# Shaping a minibinder for a DNA polymerase beta domain protein

The target is a DNA polymerase beta domain protein region from Ktedonobacterales.

Target sequence: MHERGMNVPRGNARTDVSHIAHKVIAEYRRIGGFAFGYGQGSVFVGFSQDSDLDINLVWERACPPQRSERPVVLLCDSGHEPVQFDEASLALDKLWVDGRQVDVVHHSRKTFDNWLEHIHRGDGWQESVWPLPLFAVSGFFYGVLLDDAHGDGALAHAALALFPDALIHKTHEALARNFPF

Starting minibinder: GEEEREKAIAEAARELKRKFAIILAKSEGDLTEEALEEYVEAFENKDEEVAKKAYSLPRVAENPELRELARMVSTEEGDAALPFFLEALLQPV

Folding the sequences together gives this model.
Amino acid sequence: MHERGMNVPRGNARTDVSHIAHKVIAEYRRIGGFAFGYGQGSVFVGFSQDSDLDINLVWERACPPQRSERPVVLLCDSGHEPVQFDEASLALDKLWVDGRQVDVVHHSRKTFDNWLEHIHRGDGWQESVWPLPLFAVSGFFYGVLLDDAHGDGALAHAALALFPDALIHKTHEALARNFPF
Amino acid sequence: GEEEREKAIAEAARELKRKFAIILAKSEGDLTEEALEEYVEAFENKDEEVAKKAYSLPRVAENPELRELARMVSTEEGDAALPFFLEALLQPV
Repeated sequence: MHERGMNVPRGNARTDVSHIAHKVIAEYRRIGGFAFGYGQGSVFVGFSQDSDLDINLVWERACPPQRSERPVVLLCDSGHEPVQFDEASLALDKLWVDGRQVDVVHHSRKTFDNWLEHIHRGDGWQESVWPLPLFAVSGFFYGVLLDDAHGDGALAHAALALFPDALIHKTHEALARNFPF
Repeated sequence: GEEEREKAIAEAARELKRKFAIILAKSEGDLTEEALEEYVEAFENKDEEVAKKAYSLPRVAENPELRELARMVSTEEGDAALPFFLEALLQPV
């Protein structure tokens, strides 16, 4: 085993993050229509122990669960107020769970699949689409699957790991075109 | 190996930042190694003044591809996506 890459747990830091994420997802998935969840950012990949947790939940429903369906009051620590932020295709809950700030972002499966489709066409980083699918998919790709009972998240990740030919070619062409030196 | 891939990605990231540094330094009339190193460091530190300067260049502002490449090297949002973009670049054609 190579010493450089040795993961160094800090007491129960990784265990606490996993426990909080599991607790949060367990309550949300009771709503029904849950597909899978993933964590993204420095805390889930082990770079930071004190940053906020960023959890993404993907739903088989046409839209993410409505504001009133989401268990933010039940989950949030007493003495803190959950904040909910909703738009047509994106829903965000900001919570405090066991002394830690957790951001939960909700996506429909259709939205998630649309990001993947743009990546496979090689146009996920060009400005014509917002949010940029490359940015969204990168968070998923380098993130950690937290709850994926049906395996749909793992299948999406495996497909991305093959890197689509269209993305590869357009990336090379864009760099050659813009930086001929 | 995993270490070699991470190193290749890090080198590719620095090279992309250097390419933007060349564009900026040429626009300022000061294409020196010192200026290039300062711009690369500024991109790595997400310096807002340098980012705004890059976006304001007519060559970049008029070119959607260069705008998104600038976003990838100069913002925290783009910095998260840069490794995935560079992995695609490092794949054999």

All structures and binding outcomes described here are computed, not measured.

## Around target Trp125 and Ile168

The first mutant, p.Glu68Thr in binder helix 5, scores above the starting design. Glu68 rests against target Trp125. Threonine keeps that contact and adds a hydrogen bond to the tryptophan's backbone, which suggests that a short side chain with a hydroxyl suits this spot better than a long, charged one. The change is carried forward.

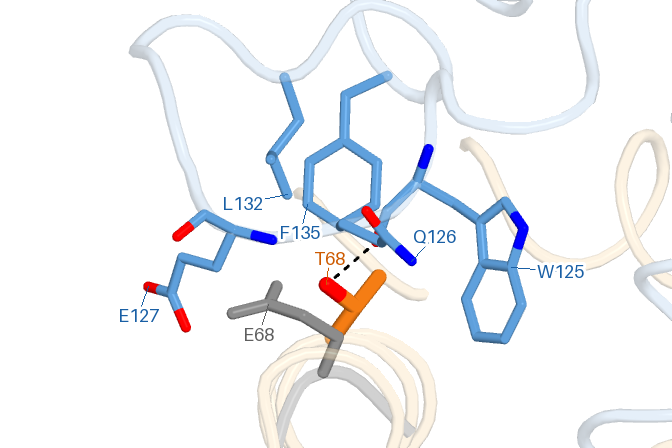
The p.Glu68Thr site, with the old side chain in gray, the new one in orange, and target residues including Trp125 and Leu132 in blue. These views use one predicted model apiece and draw its polar contacts as dashes; the discussion ignores those that don't recur across predictions.

In the binder's tail, p.Pro92Phe is predicted to bind more weakly than the best design so far. Proline only grazes target Ile168, whereas phenylalanine lies against it, but binder Phe84 loses contact with target Leu167. Replacing a rigid proline with a bulky ring may disturb the preceding helix, and Pro92 stays.

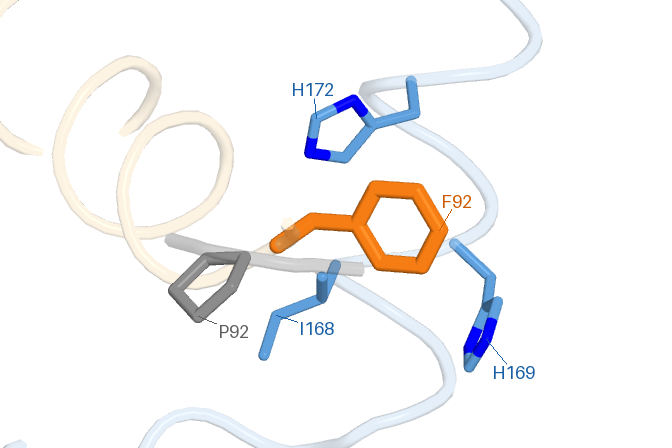
The p.Pro92Phe site beside target Ile168, His169 and His172.

## Across binder helices 1, 5 and 6

The helix 1 change p.Ser27Ala makes no appreciable difference to predicted binding. Neither residue keeps a lasting contact with the target, so the hydroxyl appears to have no job at the interface. The change is not adopted.

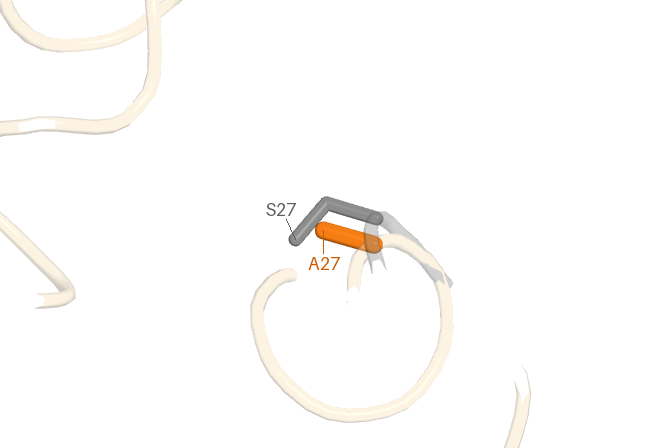
The p.Ser27Ala site, with no target residue near enough to show.

Also in helix 1, p.Ile22Val scores level with the best design so far. Both branched side chains touch target Phe181, and isoleucine's extra carbon seems dispensable. Ile22 remains.

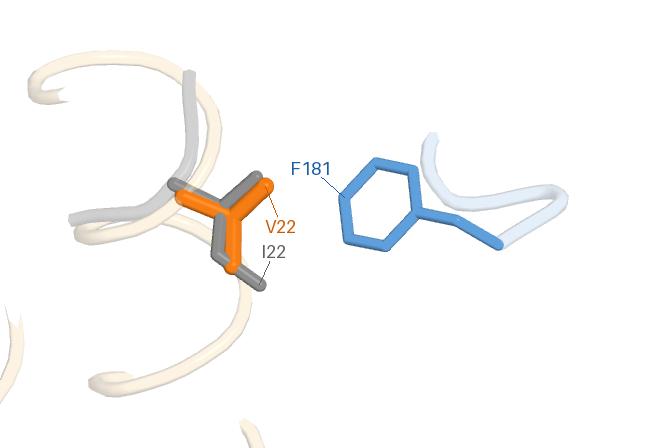
The p.Ile22Val site with target Phe181.

In helix 6, p.Pro83Ser brings a predicted gain and is kept. Serine preserves proline's contact with target Tyr142 and hydrogen-bonds to it through the binder backbone. Nearby, binder Ala80 and Ala81 engage target Ser138, though some more distant contacts disappear, including that of binder Val93 with target His172. The starting design makes the Tyr142 bond even with proline, so the benefit may come from a less constrained helix settling against the target.

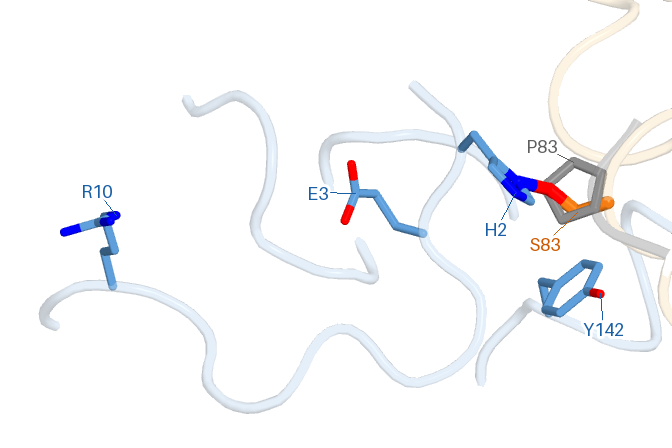
The p.Pro83Ser site with target His2, Glu3, Arg10 and Tyr142.

The helix 5 mutant p.Ala70Leu is predicted to stabilize the complex, and it becomes the best design so far. Neither alanine nor leucine holds a contact with the target, so direct contacts do not explain the result. Elsewhere, binder Glu65 switches a hydrogen bond from target Gln126 to Trp125, and nonpolar contacts are both gained and lost. The larger side chain may adjust how helix 5 sits within the binder.

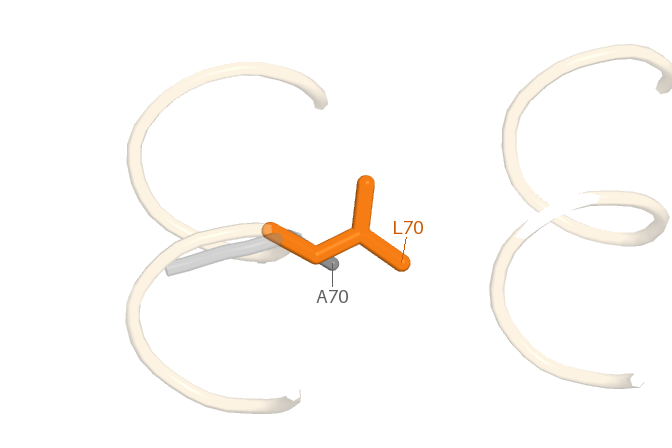
The p.Ala70Leu site, with no target residue within drawing range.

Back in helix 1, p.Lys19Ala scores below the best design so far. Lysine stretches along target Phe179 and Phe181 and hydrogen-bonds to the backbone of Phe181, while alanine reaches only Phe179. Lysine probably serves here as both a hydrocarbon chain and a polar tip, and it is retained.

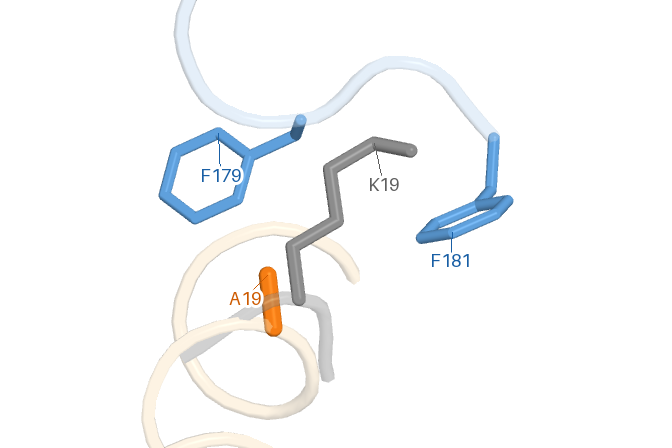
The p.Lys19Ala site beside target Phe179 and Phe181.

## Helix 6 and the target's nonpolar surface

With p.Leu89Phe, predicted binding is essentially unchanged. Either residue meets target Thr171, His172 and Leu175, and the bond from the binder backbone to His172 persists. This surface seems to accept a larger hydrophobic group without rewarding it, so Leu89 stays.

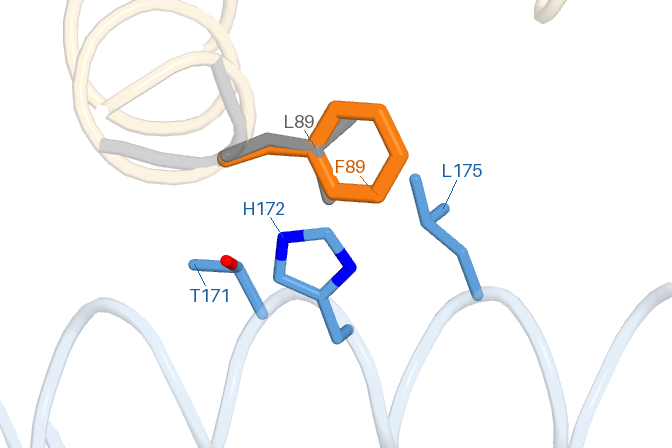
The p.Leu89Phe site against target Thr171, His172 and Leu175.

The mutant p.Phe84Tyr scores about the same as the best design so far. Phe84 nestles among target Ile119, Ser138, Phe141, Phe163 and Leu167. Tyrosine keeps most of these neighbours and adds a hydrogen bond to the backbone of target Leu160, while binder Glu87 loses its bond to target Tyr142. That loss, or the cost of taking a hydroxyl out of water, may cancel the benefit. Phe84 is retained.

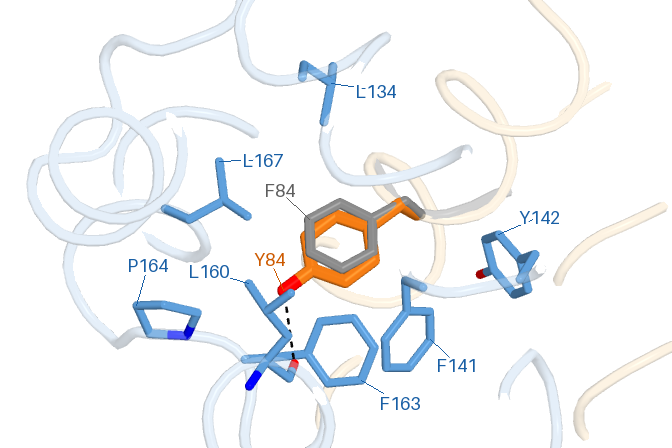
The p.Phe84Tyr site among target residues including Phe141, Tyr142, Leu160 and Phe163.

## Helix 1 and the ends of the target chain

The change p.Arg5His yields neither a predicted gain nor a loss. Binder Arg5 lies near the likewise positive target Arg4, whereas histidine has no persistent partner. Removing a repulsion might be expected to help, but this one is perhaps weak between flexible side chains in water. The change is set aside.

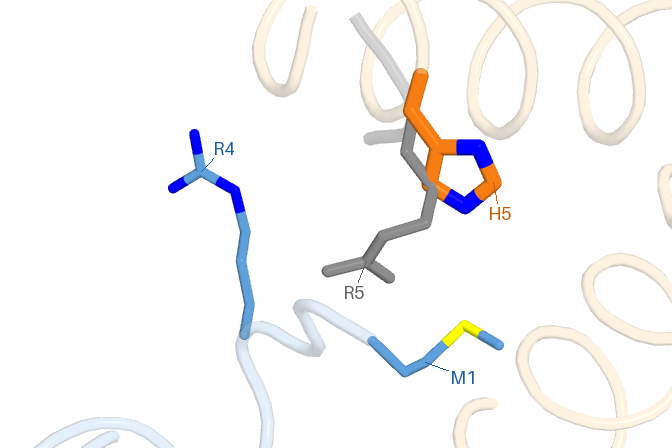
The p.Arg5His site near target Met1 and Arg4.

Further along the helix, p.Ile23Leu is predicted to bind about as tightly as the best design so far. Isoleucine touches target Phe179 and Phe181, and leucine only the latter. Binder Leu16, Lys19 and Phe20 also cover Phe179, which may make the difference easy to absorb. Ile23 remains.

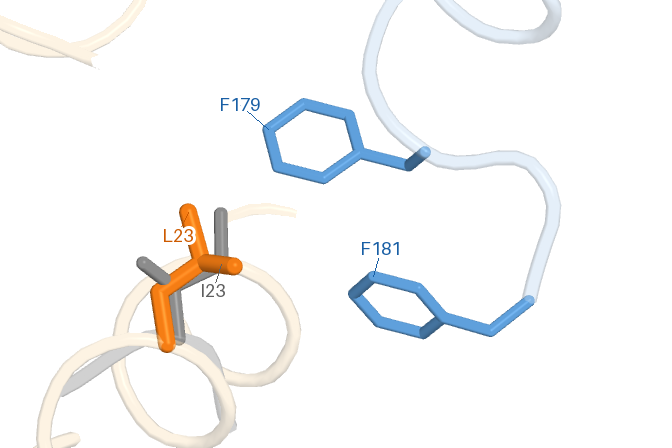
The p.Ile23Leu site with target Phe179 and Phe181.

## Along helix 5

The mutant p.Arg67Lys leaves the predicted stability of the complex about where it is. Arginine forms a salt bridge with target Glu127, which lysine does not maintain despite having the same charge. The bridge apparently contributes little, as is common for ion pairs open to water. Arg67 stays.

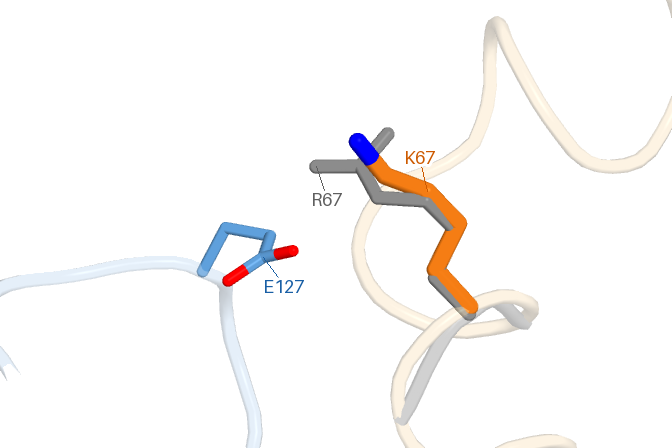
The p.Arg67Lys site with target Glu127.

For p.Leu69Ser, the result is a predicted loss. Leucine presses against target Asn178 and Phe179, while serine merely brushes Trp125 and Phe179 on the target. Binder Glu65 also loses its hydrogen bond to target Trp125. A small polar residue probably leaves unfilled space beside these aromatic rings, and Leu69 is kept.

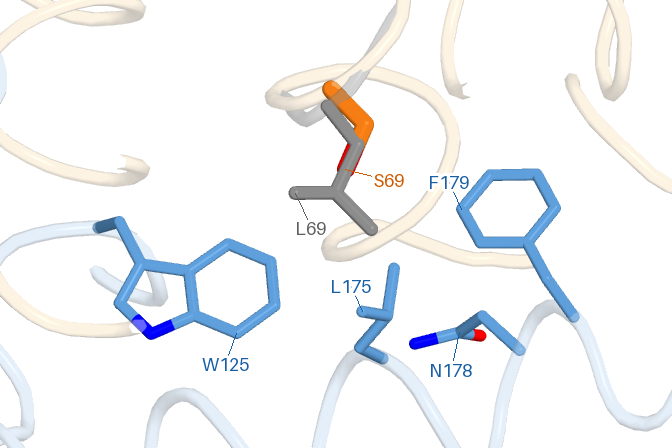
The p.Leu69Ser site among target Trp125, Leu175, Asn178 and Phe179.

A helical turn earlier, p.Glu65Asn is predicted to bind far more weakly than the best design so far. Glutamate forms a salt bridge with target Arg177, hydrogen-bonds to target Trp125 and Asn178, and touches target Ala174. Asparagine, shorter and neutral, only leans on Trp125. The network seems to need glutamate's reach, its charge or both, so Glu65 remains.

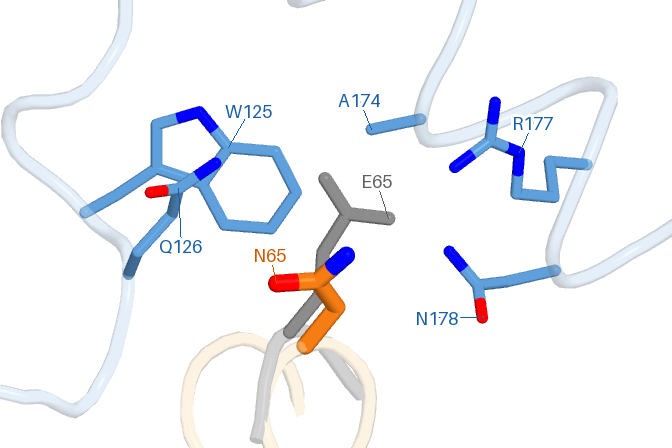
The p.Glu65Asn site with target residues including Trp125, Ala174, Arg177 and Asn178.

The change p.Thr68Tyr is predicted to destabilize the complex. Tyrosine spreads over more of the target and hydrogen-bonds to the backbones of its Gly124 and Leu134, but gives up threonine's bond to the Trp125 backbone. Glutamate at this position also lacks that bond, so a compact residue able to make it appears preferable to a larger one with wider contact. Thr68 stays.

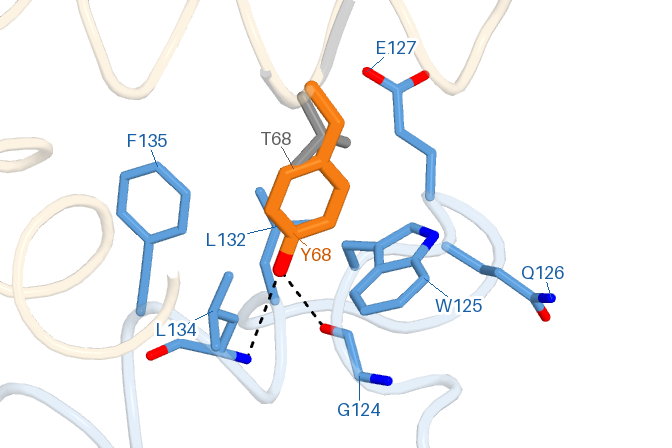
The p.Thr68Tyr site with target residues including Gly124, Trp125, Leu132 and Leu134.

## Helix 6 and the loop before helix 5

In helix 6, p.Phe84Asp scores far below the best design so far and is discarded. Aspartate finds a salt bridge with target Arg4 and hydrogen bonds with target Ser138 and Tyr142, but abandons the ring's contacts with target Ile119, Phe141, Phe163 and Leu167. Since tyrosine is tolerated here, the likely requirement is a large ring filling this hydrophobic pocket, for which new polar bonds are a poor substitute.

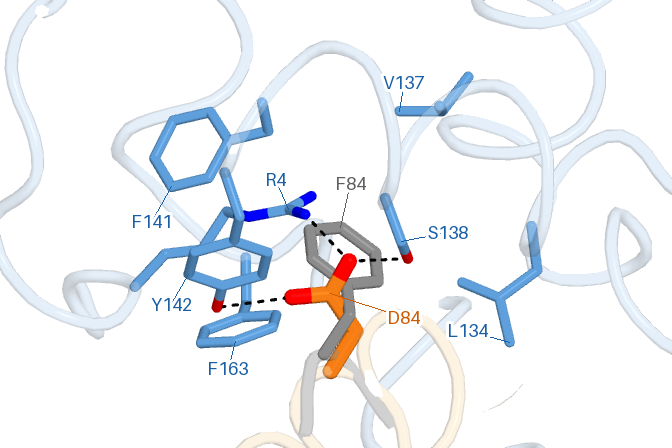
The p.Phe84Asp site with target residues including Arg4, Ser138, Phe141 and Tyr142.

The loop mutant p.Asn63Thr scores on a par with the best design so far. Asparagine hydrogen-bonds to target Asn178, which threonine scarcely reaches. Binder Arg59 and Glu65 also bond to that residue, perhaps making this link redundant. Asn63 is left in place.

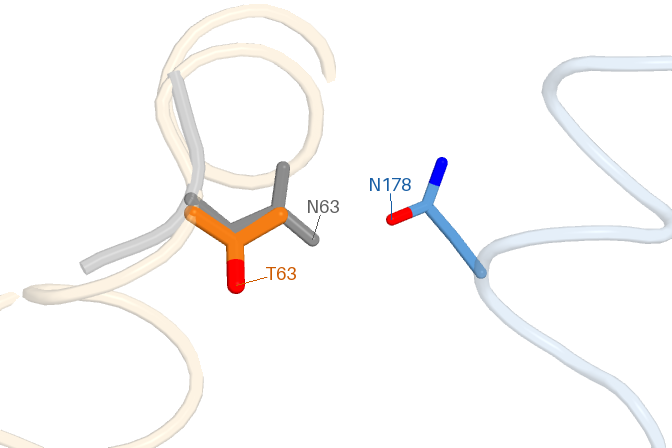
The p.Asn63Thr site beside target Asn178.

With p.Ala80Asn in helix 6, predicted binding holds steady. Alanine touches target Ser138, and asparagine extends the contact to target Tyr142 without forming a hydrogen bond. The added contact seems to offer little, and the change is not carried forward.

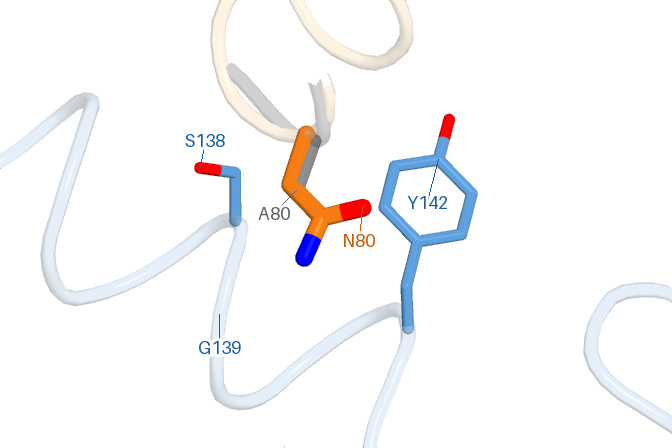
The p.Ala80Asn site with target Ser138, Gly139 and Tyr142.

## The whole interface

The best design overall carries p.Glu68Thr + p.Ala70Leu + p.Pro83Ser and is predicted to bind far more tightly than the starting design, with a confidently modelled interface.

Final minibinder: GEEEREKAIAEAARELKRKFAIILAKSEGDLTEEALEEYVEAFENKDEEVAKKAYSLPRVAENPELRTLLRMVSTEEGDAALSFFLEALLQPV

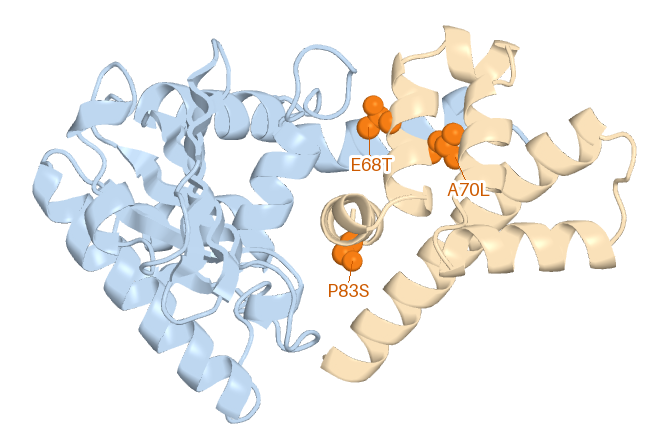
The final complex, with the target in pale blue, the binder in pale orange and the side chains that differ from the start as orange spheres.

The predictions favor a binder that covers this target's hydrophobic surfaces and adds well-placed polar bonds. On the binder, the strongest preferences are for an aromatic ring at position 84, in the pocket around target Phe141 and Phe163, and a glutamate at 65, linking target Trp125, Arg177 and Asn178. Binder Leu69 and Lys19 support these by covering target Phe179, with the lysine also reaching target Phe181.

They also favor a compact threonine at binder position 68 to meet the backbone of target Trp125, serine over proline at 83, and leucine over alanine at 70, where the effect is probably indirect. Binder positions 22, 23 and 89 tolerate the hydrophobic alternatives tried, without predicted benefit.

The changes to avoid are a small charged residue at binder position 84, a shorter neutral one at 65, small side chains at 19 or 69, and bulky rings at 68 or 92. In these predictions, new contacts are no guarantee of tighter binding, especially when they displace the side chains that fill the target's pocket and hold its Trp125.